Interviewer: This site sets arginines and acidic side chains right beside exposed greasy ones, so a binder has to answer charge and cover oily surface at once. The target is the bacterial molybdopterin synthase sulfur carrier subunit, possibly one domain of it, and the binder is an antibody Fv with a heavy chain (HC) and a light chain (LC).
Target sequence: MAVAIAVRVRLFARLREVAGTETEALRVPPGSTLAEVYDTLCGKHPALPHRESVRSALNQEFADWSATVAEGDEVAFIPPVSGGLRCATT
Starting Fv, HC then LC: VH: EVQLVESGGGLVQPGRSLTLSCGASGFTVSDHAMHWVRQAPGKGLEWVSGIYPYGDRTGYADSVKGRFIISRDNAKNSLYLHMRSLTAEDTALYYCAKIALFPSPSDGNKDYWGQGTLVTVSS VL: QSVLTQPPSVSAAPGQKVAISCSGSTSDDDDFLVSWYQQFPGTAPKLLLYDNDKRPSGIPDRFSGSKSGTSATLGITGLQTGDEAVYFCSTVDSTTELILFGGGTKLTVL
What does the first parent look like?

Designer: Every structure here is modelled, and every verdict on binding comes from a computed interface score, not from an experiment. I number each chain sequentially and mark binder residues HC or LC; unmarked residues are the target's. In the starting model, CDR-H3 lays HC Leu101 and HC Phe102 over Phe12, Gln60 and Phe62, CDR-H2 meets Glu61, and the LC forms salt bridges with Arg16, Glu22 and Arg55.

Interviewer: The first candidate carries HC P53Y in CDR-H2, HC P103D in CDR-H3 and LC D51L in CDR-L2. What do the old residues do?

Designer: HC Pro53 only grazes Glu61, and HC Pro103 gives a backbone hydrogen bond to Arg10. LC Asp51 rests on Phe12 and forms a salt bridge with Arg16, though Glu22 is an unfriendly neighbour. The candidate scores far below the parent, which stays. The model settles on no reliable pose, so there are no new contacts to read. Leucine cannot replace the charge facing Arg16, which probably hurts, but the three mutations are not separated.

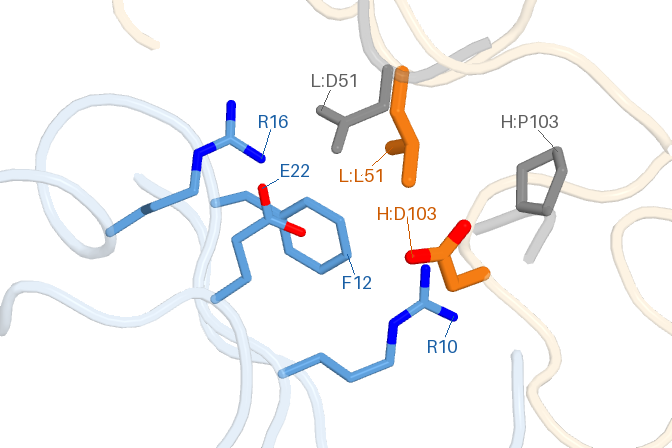
HC P103D and LC D51L laid onto the parent's pose, old side chains gray, new ones orange, and target Arg10, Phe12, Arg16 and Glu22 blue. In every panel, a dashed line is a polar contact in that particular model; some don't hold up in repeat predictions, and the text doesn't count them.

Interviewer: Next come HC F102I in CDR-H3 and LC T95S in CDR-L3.

Designer: HC Phe102 covers Phe12, Ala57, Gln60, Ala76 and Ile78, with backbone hydrogen bonds to Arg10 and Gln60. LC Thr95 just reaches Arg55. This pair is predicted to bind more tightly, so both mutations join the parent. HC Ile102 touches Phe12, Gln60, Phe62 and Ile78 and keeps a backbone-to-backbone bond with Gln60. The pose shifts: HC Tyr54 now hydrogen-bonds the backbone of Leu58, while HC Arg57 loses its salt bridge with Glu61. A smaller greasy side chain may suit this patch, though the shift blurs the cause.

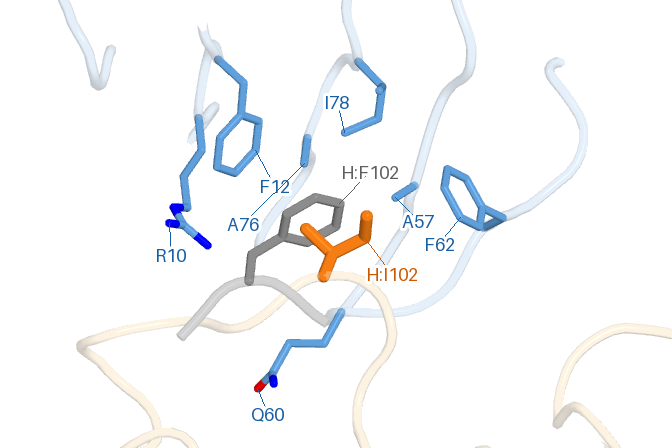
HC F102I with target Arg10, Phe12, Ala57, Gln60, Phe62, Ala76 and Ile78.

Interviewer: Then four together: HC A33V in CDR-H1, HC L101I and HC P105W in CDR-H3, and LC D29M in CDR-L1.

Designer: HC Ala33 lies at the edge of Glu61, HC Leu101 sits on Phe62, HC Pro105 lies against Arg10, and LC Asp29 has no lasting contact. The candidate is expected to be a much weaker binder, and the parent is kept. Its pose cannot be trusted, so the new contacts stay unknown. Tryptophan is far bulkier than proline and may not fit beside Arg10, but any of the four could be at fault.

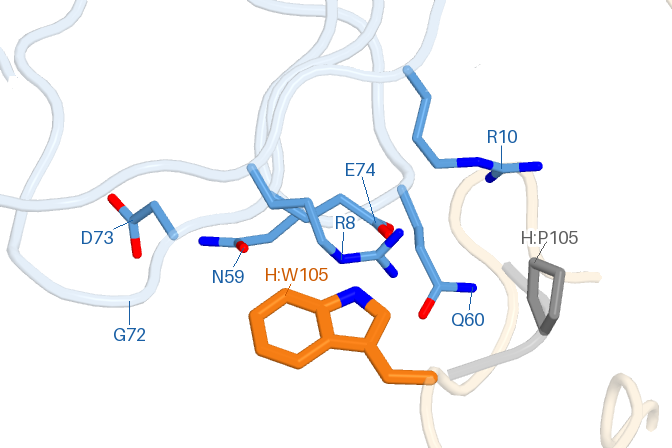
HC P105W laid onto the parent's pose, with target Arg10, Gln60 and Glu74 among the residues drawn.

Interviewer: What about HC Y54V in CDR-H2 with HC L101I?

Designer: HC Tyr54 touches Leu58, Glu61 and Ala63, and its side chain hydrogen-bonds the backbone of Leu58. HC Leu101 covers Phe62. The predicted loss is large, and neither mutation is kept. Again the model gives no dependable pose. Valine has no polar group to replace the tyrosine's hydrogen bond, a plausible part of the loss.

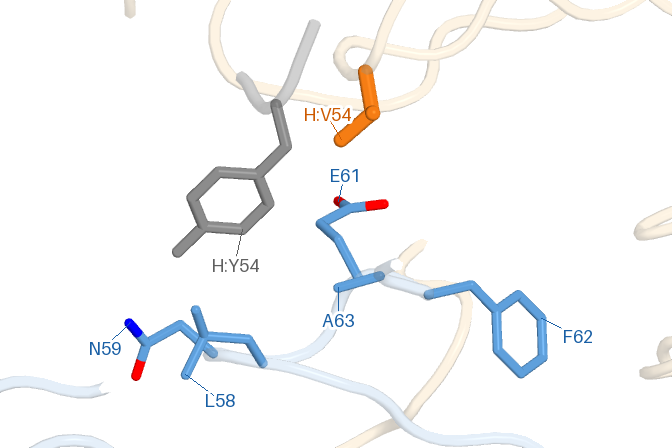
HC Y54V with target Leu58, Asn59, Glu61, Phe62 and Ala63.

Interviewer: HC A33K puts a positive charge near Glu61, and LC L33V trims a side chain in CDR-L1.

Designer: HC Ala33 has only a slight touch on Glu61, while LC Leu33 rests on Phe12. The pair scores far below the parent, which remains. No pose is firm enough to show whether the lysine ever meets Glu61. Valine, being smaller than leucine, may cover Phe12 less well, but that is only a guess.

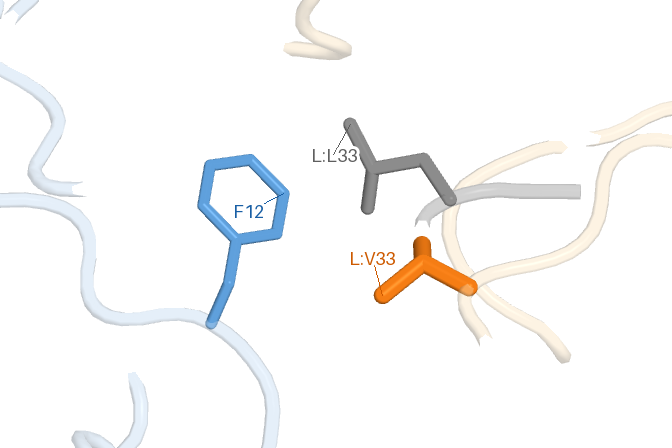
LC L33V with target Phe12.

Interviewer: Now HC A33I, HC P53K and HC Y54R, with LC S94T in CDR-L3.

Designer: HC Ala33 and HC Pro53 both sit by Glu61, and HC Tyr54 holds Leu58 as before. LC Ser94 gives a backbone hydrogen bond to Arg55 and covers Phe62. This candidate is predicted to bind more tightly, and all four mutations go forward. HC Ile33 now rests on Glu61. HC Lys53 does too, adding a backbone hydrogen bond to Glu61 and a side-chain one to the backbone of Asn59. HC Tyr52 gains Glu61 and a side-chain bond to the backbone of Phe62. HC Arg54 finds no steady partner, and LC Thr94 keeps the old contacts. Lysine's positive charge plausibly suits Glu61, but the gain belongs to the set.

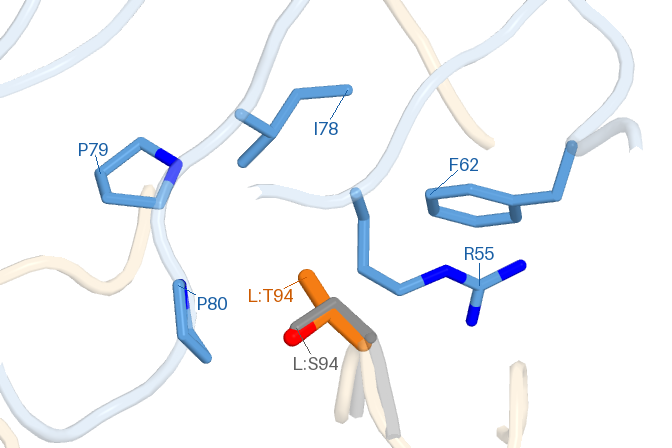
LC S94T with target Arg55, Phe62, Ile78, Pro79 and Pro80.

Interviewer: Suppose two of those go back: HC I33A and HC K53P.

Designer: That takes away the isoleucine on Glu61 and the lysine with its bonds to Asn59 and Glu61. The candidate is predicted to bind far more weakly, so the parent keeps both residues. HC Ala33 and HC Pro53 still touch Glu61, but the pose moves and HC Tyr52 loses Glu61 and Phe62. New backbone bonds from CDR-H3 to Gln60 and Arg10 do not make up for it. Losing the positive charge beside Glu61 is a likely factor.

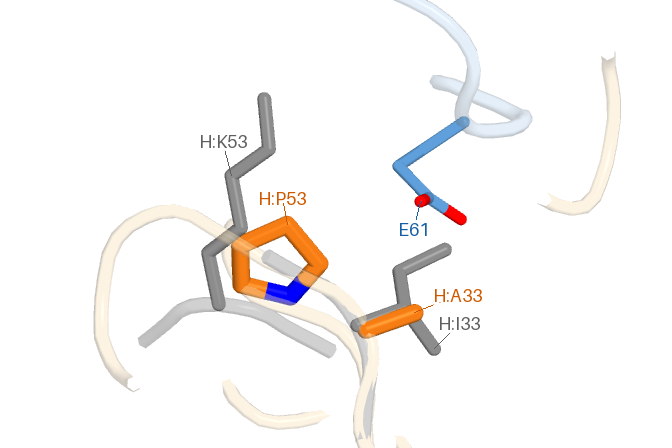
HC K53P and HC I33A, the old binder laid onto the new pose, with target Glu61.

Interviewer: HC I33T, HC I102V and LC L33I are all modest changes of shape.

Designer: HC Ile33 rests on Glu61. HC Ile102 covers Phe12, Ala57, Gln60, Phe62 and Ile78, with a backbone bond to Gln60, and LC Leu33 sits on Phe12. The candidate scores below the parent, plainly but not drastically, and is dropped. HC Thr33 hydrogen-bonds Glu61, HC Val102 keeps every neighbour, and LC Ile33 adds Ile78, while HC Tyr52 loses its bond to Phe62. The contacts explain little; valine's smaller bulk may matter.

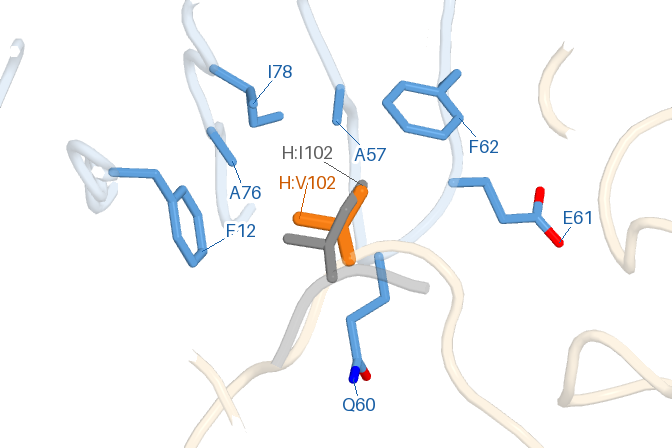
HC I102V with target Phe12, Ala57, Gln60, Glu61, Phe62, Ala76 and Ile78.

Interviewer: Next are HC I33F, HC Y52H, HC S104D in CDR-H3 and LC F32Y in CDR-L1.

Designer: HC Ile33 and HC Tyr52 both rest on Glu61, and the tyrosine also bonds to the backbone of Phe62. HC Ser104 touches Gln60 and hydrogen-bonds Glu74, while LC Phe32 is idle. A large predicted loss follows, and the parent stands. HC Phe33 and HC His52 only skim Glu61. HC Asp104 bonds to Gln60 but drops Glu74, perhaps because two negative charges repel. LC Tyr32 gains Pro79 and Pro80, which does not rescue the set.

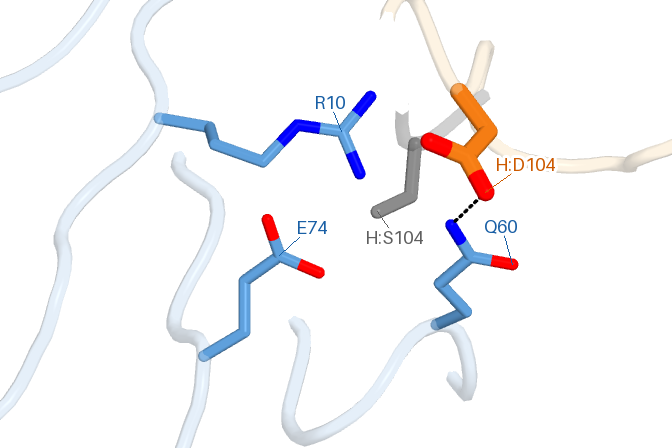
HC S104D with target Arg10, Gln60 and Glu74.

Interviewer: An all-LC candidate now: D28L and L33I in CDR-L1, L98R in CDR-L3.

Designer: LC Asp28 hardly meets Val81, LC Leu33 lies on Phe12, and LC Leu98 touches nothing steadily. The trio scores above the parent and is carried forward whole. LC Ile33 stays on Phe12, LC Leu28 and LC Arg98 have no lasting contact, and neighbouring LC Asp29 now reaches Pro80. These contacts are too few to explain the gain.

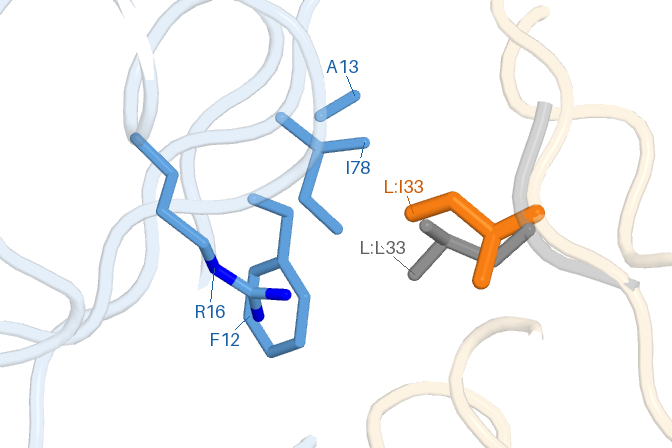
LC L33I with target Phe12, Ala13, Arg16 and Ile78.

Interviewer: And HC Y52L with LC E97F in CDR-L3?

Designer: HC Tyr52 covers Glu61 and bonds to the backbone of Phe62. LC Glu97 forms a salt bridge with Arg55 and also lies on Phe62. The candidate is expected to be a far weaker binder, and the parent is unchanged. No reliable pose emerges. Phenylalanine could still cover grease, but it cannot answer the charge on Arg55, a probable cost.

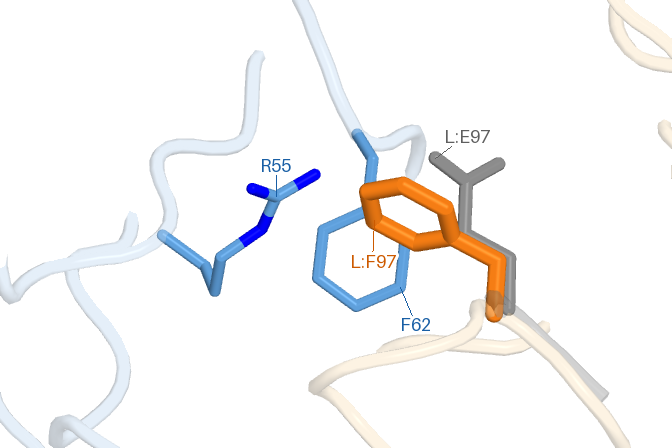
LC E97F with target Arg55 and Phe62.

Interviewer: Then HC I33G, HC I102L, LC D29I and LC S95T.

Designer: The two HC isoleucines hold Glu61 and the greasy patch. LC Asp29 touches Pro80 and bonds to the backbone of Val81, and LC Ser95 skims Arg55. The candidate scores level with the parent, which is retained. HC Gly33 makes a backbone bond to Glu61, HC Leu102 trades Ile78 for Glu61, LC Ile29 lets go, and LC Thr95 gains a backbone bond to Arg55. HC Arg57 also finds a salt bridge with Asp64. Gains and losses may simply cancel.

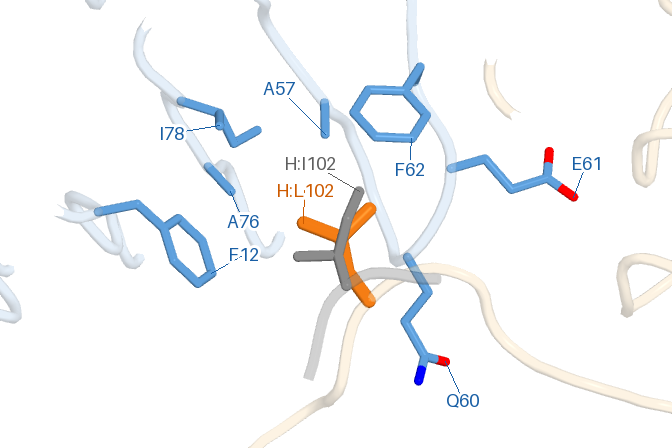
HC I102L with target Phe12, Ala57, Gln60, Glu61, Phe62, Ala76 and Ile78.

Interviewer: HC I102V returns, with HC S104T and, in CDR-L2, LC D51S and LC K54S.

Designer: Besides the HC Ile102 and HC Ser104 contacts already described, LC Asp51 pairs with Arg16 and LC Lys54 with Glu22. The predicted loss is large, and nothing is kept. HC Val102 loses Phe12 and its bond to Gln60, while HC Thr104 holds Gln60 and Glu74. LC Ser51 just reaches Phe12, and LC Ser54 reaches nothing. Losing two salt bridges at once is the likeliest reason.

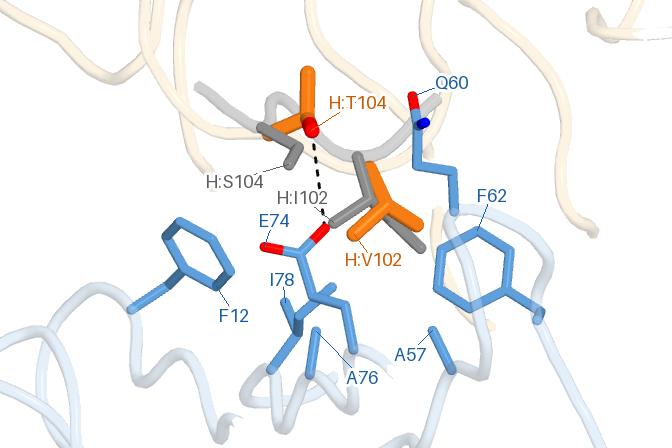
HC I102V and HC S104T with target Phe12, Ala57, Gln60, Phe62, Glu74, Ala76 and Ile78.

Interviewer: HC I102N and LC D31M in CDR-L1?

Designer: HC Ile102 fills the greasy patch. LC Asp31 touches Ala13 and Pro79 and holds Arg14 by a salt bridge and a bond to its backbone. The candidate is predicted to bind far more weakly, so the parent remains, and the model offers no pose to rely on. Polar asparagine probably sits badly among greasy neighbours, though losing Arg14's partner could matter as much.

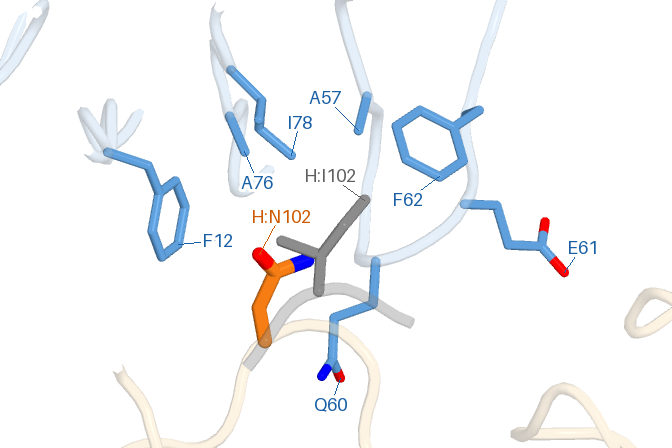
HC I102N laid onto the parent's pose, with target Phe12, Ala57, Gln60, Glu61, Phe62, Ala76 and Ile78.

Interviewer: HC L101Y and LC V92P both sit in third CDR loops.

Designer: Both old residues cover Phe62, one from each chain. The pair falls far below the parent and is set aside. HC Tyr101 still meets Phe62, but LC Pro92 does not, and HC Ile102 loses Ala57. Thinner cover over Phe62 may be the reason.

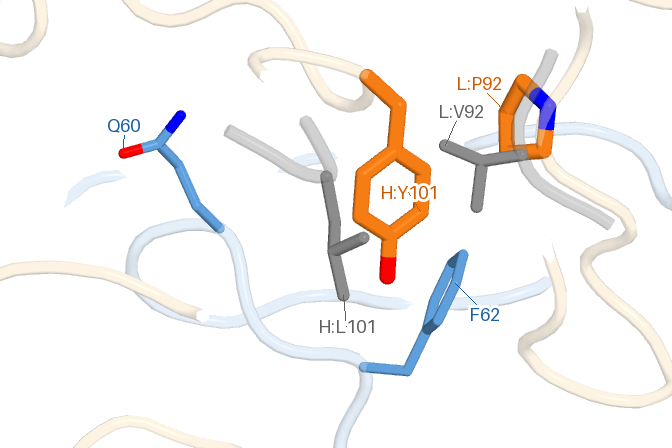
HC L101Y and LC V92P with target Gln60 and Phe62.

Interviewer: HC I102Q, HC D107Q in CDR-H3 and LC D29L?

Designer: HC Ile102 is the greasy anchor, HC Asp107 lies on Gln60, and LC Asp29 holds Pro80 and Val81. This is expected to be a much weaker binder, and the parent stays. HC Gln102 keeps only Phe12, plus a backbone bond to Arg10. HC Gln107 and LC Leu29 touch nothing steadily, and HC Ser104 loses Gln60 and Glu74. A polar side chain at HC 102 seems a poor match for this patch.

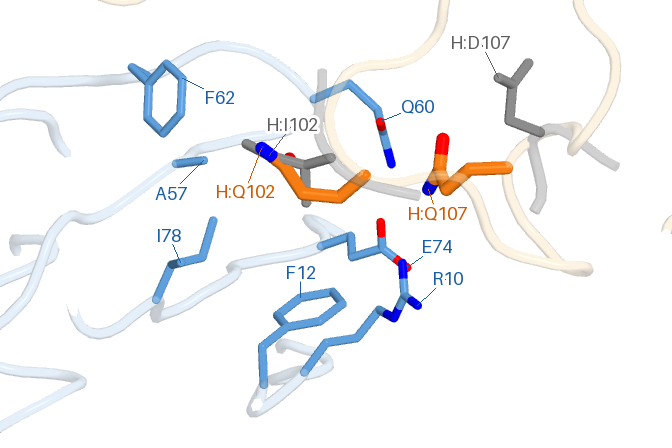
HC I102Q and HC D107Q with target Arg10, Phe12, Ala57, Gln60, Phe62, Glu74 and Ile78.

Interviewer: HC L101I again, now with HC S106R in CDR-H3.

Designer: HC Leu101 covers Phe62, and HC Ser106 only brushes Arg8 and Glu74. The predicted score shows no real change, so the parent is kept. HC Ile101 holds Phe62. HC Arg106 forms a salt bridge with Glu74 and bonds to the backbone of Gly72, but it also crowds Arg8, and that repulsion may offset the gain.

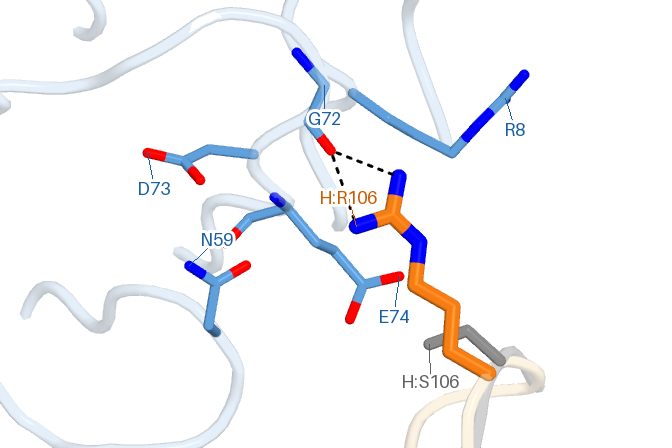
HC S106R with target Arg8, Asn59, Gly72, Asp73 and Glu74.

Interviewer: And HC Y52Q, HC R57G, HC I102A and HC D107G?

Designer: HC Tyr52 holds Glu61 and Phe62, HC Ile102 the greasy patch, and HC Asp107 Gln60; HC Arg57 merely sits near like-charged Arg55. The candidate scores far below the parent, with no trustworthy pose. Alanine is probably too small to cover the patch, but four mutations share the blame.

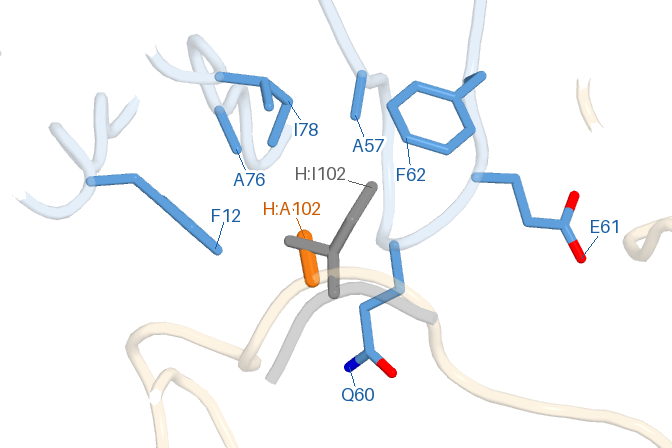
HC I102A with target Phe12, Ala57, Gln60, Glu61, Phe62, Ala76 and Ile78.

Interviewer: Where does that leave the best design?

Designer: It is the parent completed by the all-LC trio. It carries HC A33I, P53K, Y54R and F102I, and LC D28L, L33I, S94T, T95S and L98R. It is predicted to bind far more tightly than the start.
Best design, HC then LC: VH: EVQLVESGGGLVQPGRSLTLSCGASGFTVSDHIMHWVRQAPGKGLEWVSGIYKRGDRTGYADSVKGRFIISRDNAKNSLYLHMRSLTAEDTALYYCAKIALIPSPSDGNKDYWGQGTLVTVSS VL: QSVLTQPPSVSAAPGQKVAISCSGSTSLDDDFIVSWYQQFPGTAPKLLLYDNDKRPSGIPDRFSGSKSGTSATLGITGLQTGDEAVYFCSTVDTSTERILFGGGTKLTVL

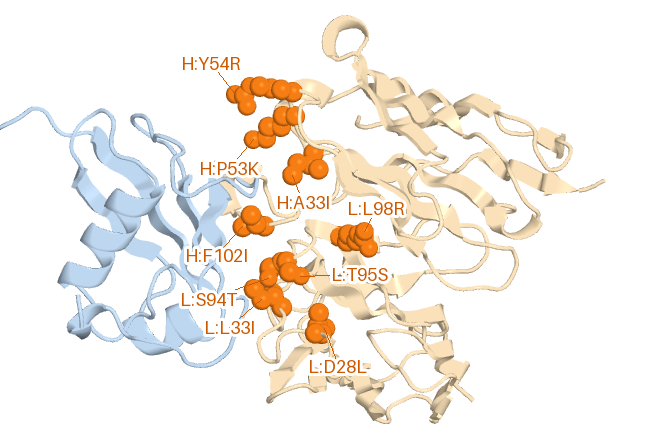
The whole final complex, target pale blue and binder pale orange, with the side chains that differ from the start as orange spheres.

Interviewer: So what does this target want from a binder?

Designer: The predictions favor a greasy centre ringed by matched charges. At HC 102, over Phe12, Ala57, Phe62 and Ile78, they favor isoleucine, with leucine level in a mixed set. Sets with valine, alanine, asparagine or glutamine there all score lower. HC 101 and LC 92 should keep aliphatic cover on Phe62; isoleucine at HC 101 fails in two sets but holds level in a third. LC 33 wants leucine or isoleucine on Phe12.

Around that centre, acids at LC 51, 31 and 97 face Arg16, Arg14 and Arg55, and LC Lys54 faces Glu22. Every set that removes one of them is predicted to lose heavily. Near Glu61, the models favor lysine at HC 53 and tyrosine at HC 52, whose replacements by histidine, leucine and glutamine all come in losing sets. HC 33 is less clear: isoleucine does well, yet glycine is tolerated in one set.

What to avoid is polar or undersized side chains at HC 102, uncharged ones opposite the arginines, and probably an acid at HC 104 beside Glu74. Most of these mutations travel in groups, so each lesson is a lead to test singly, not a settled rule.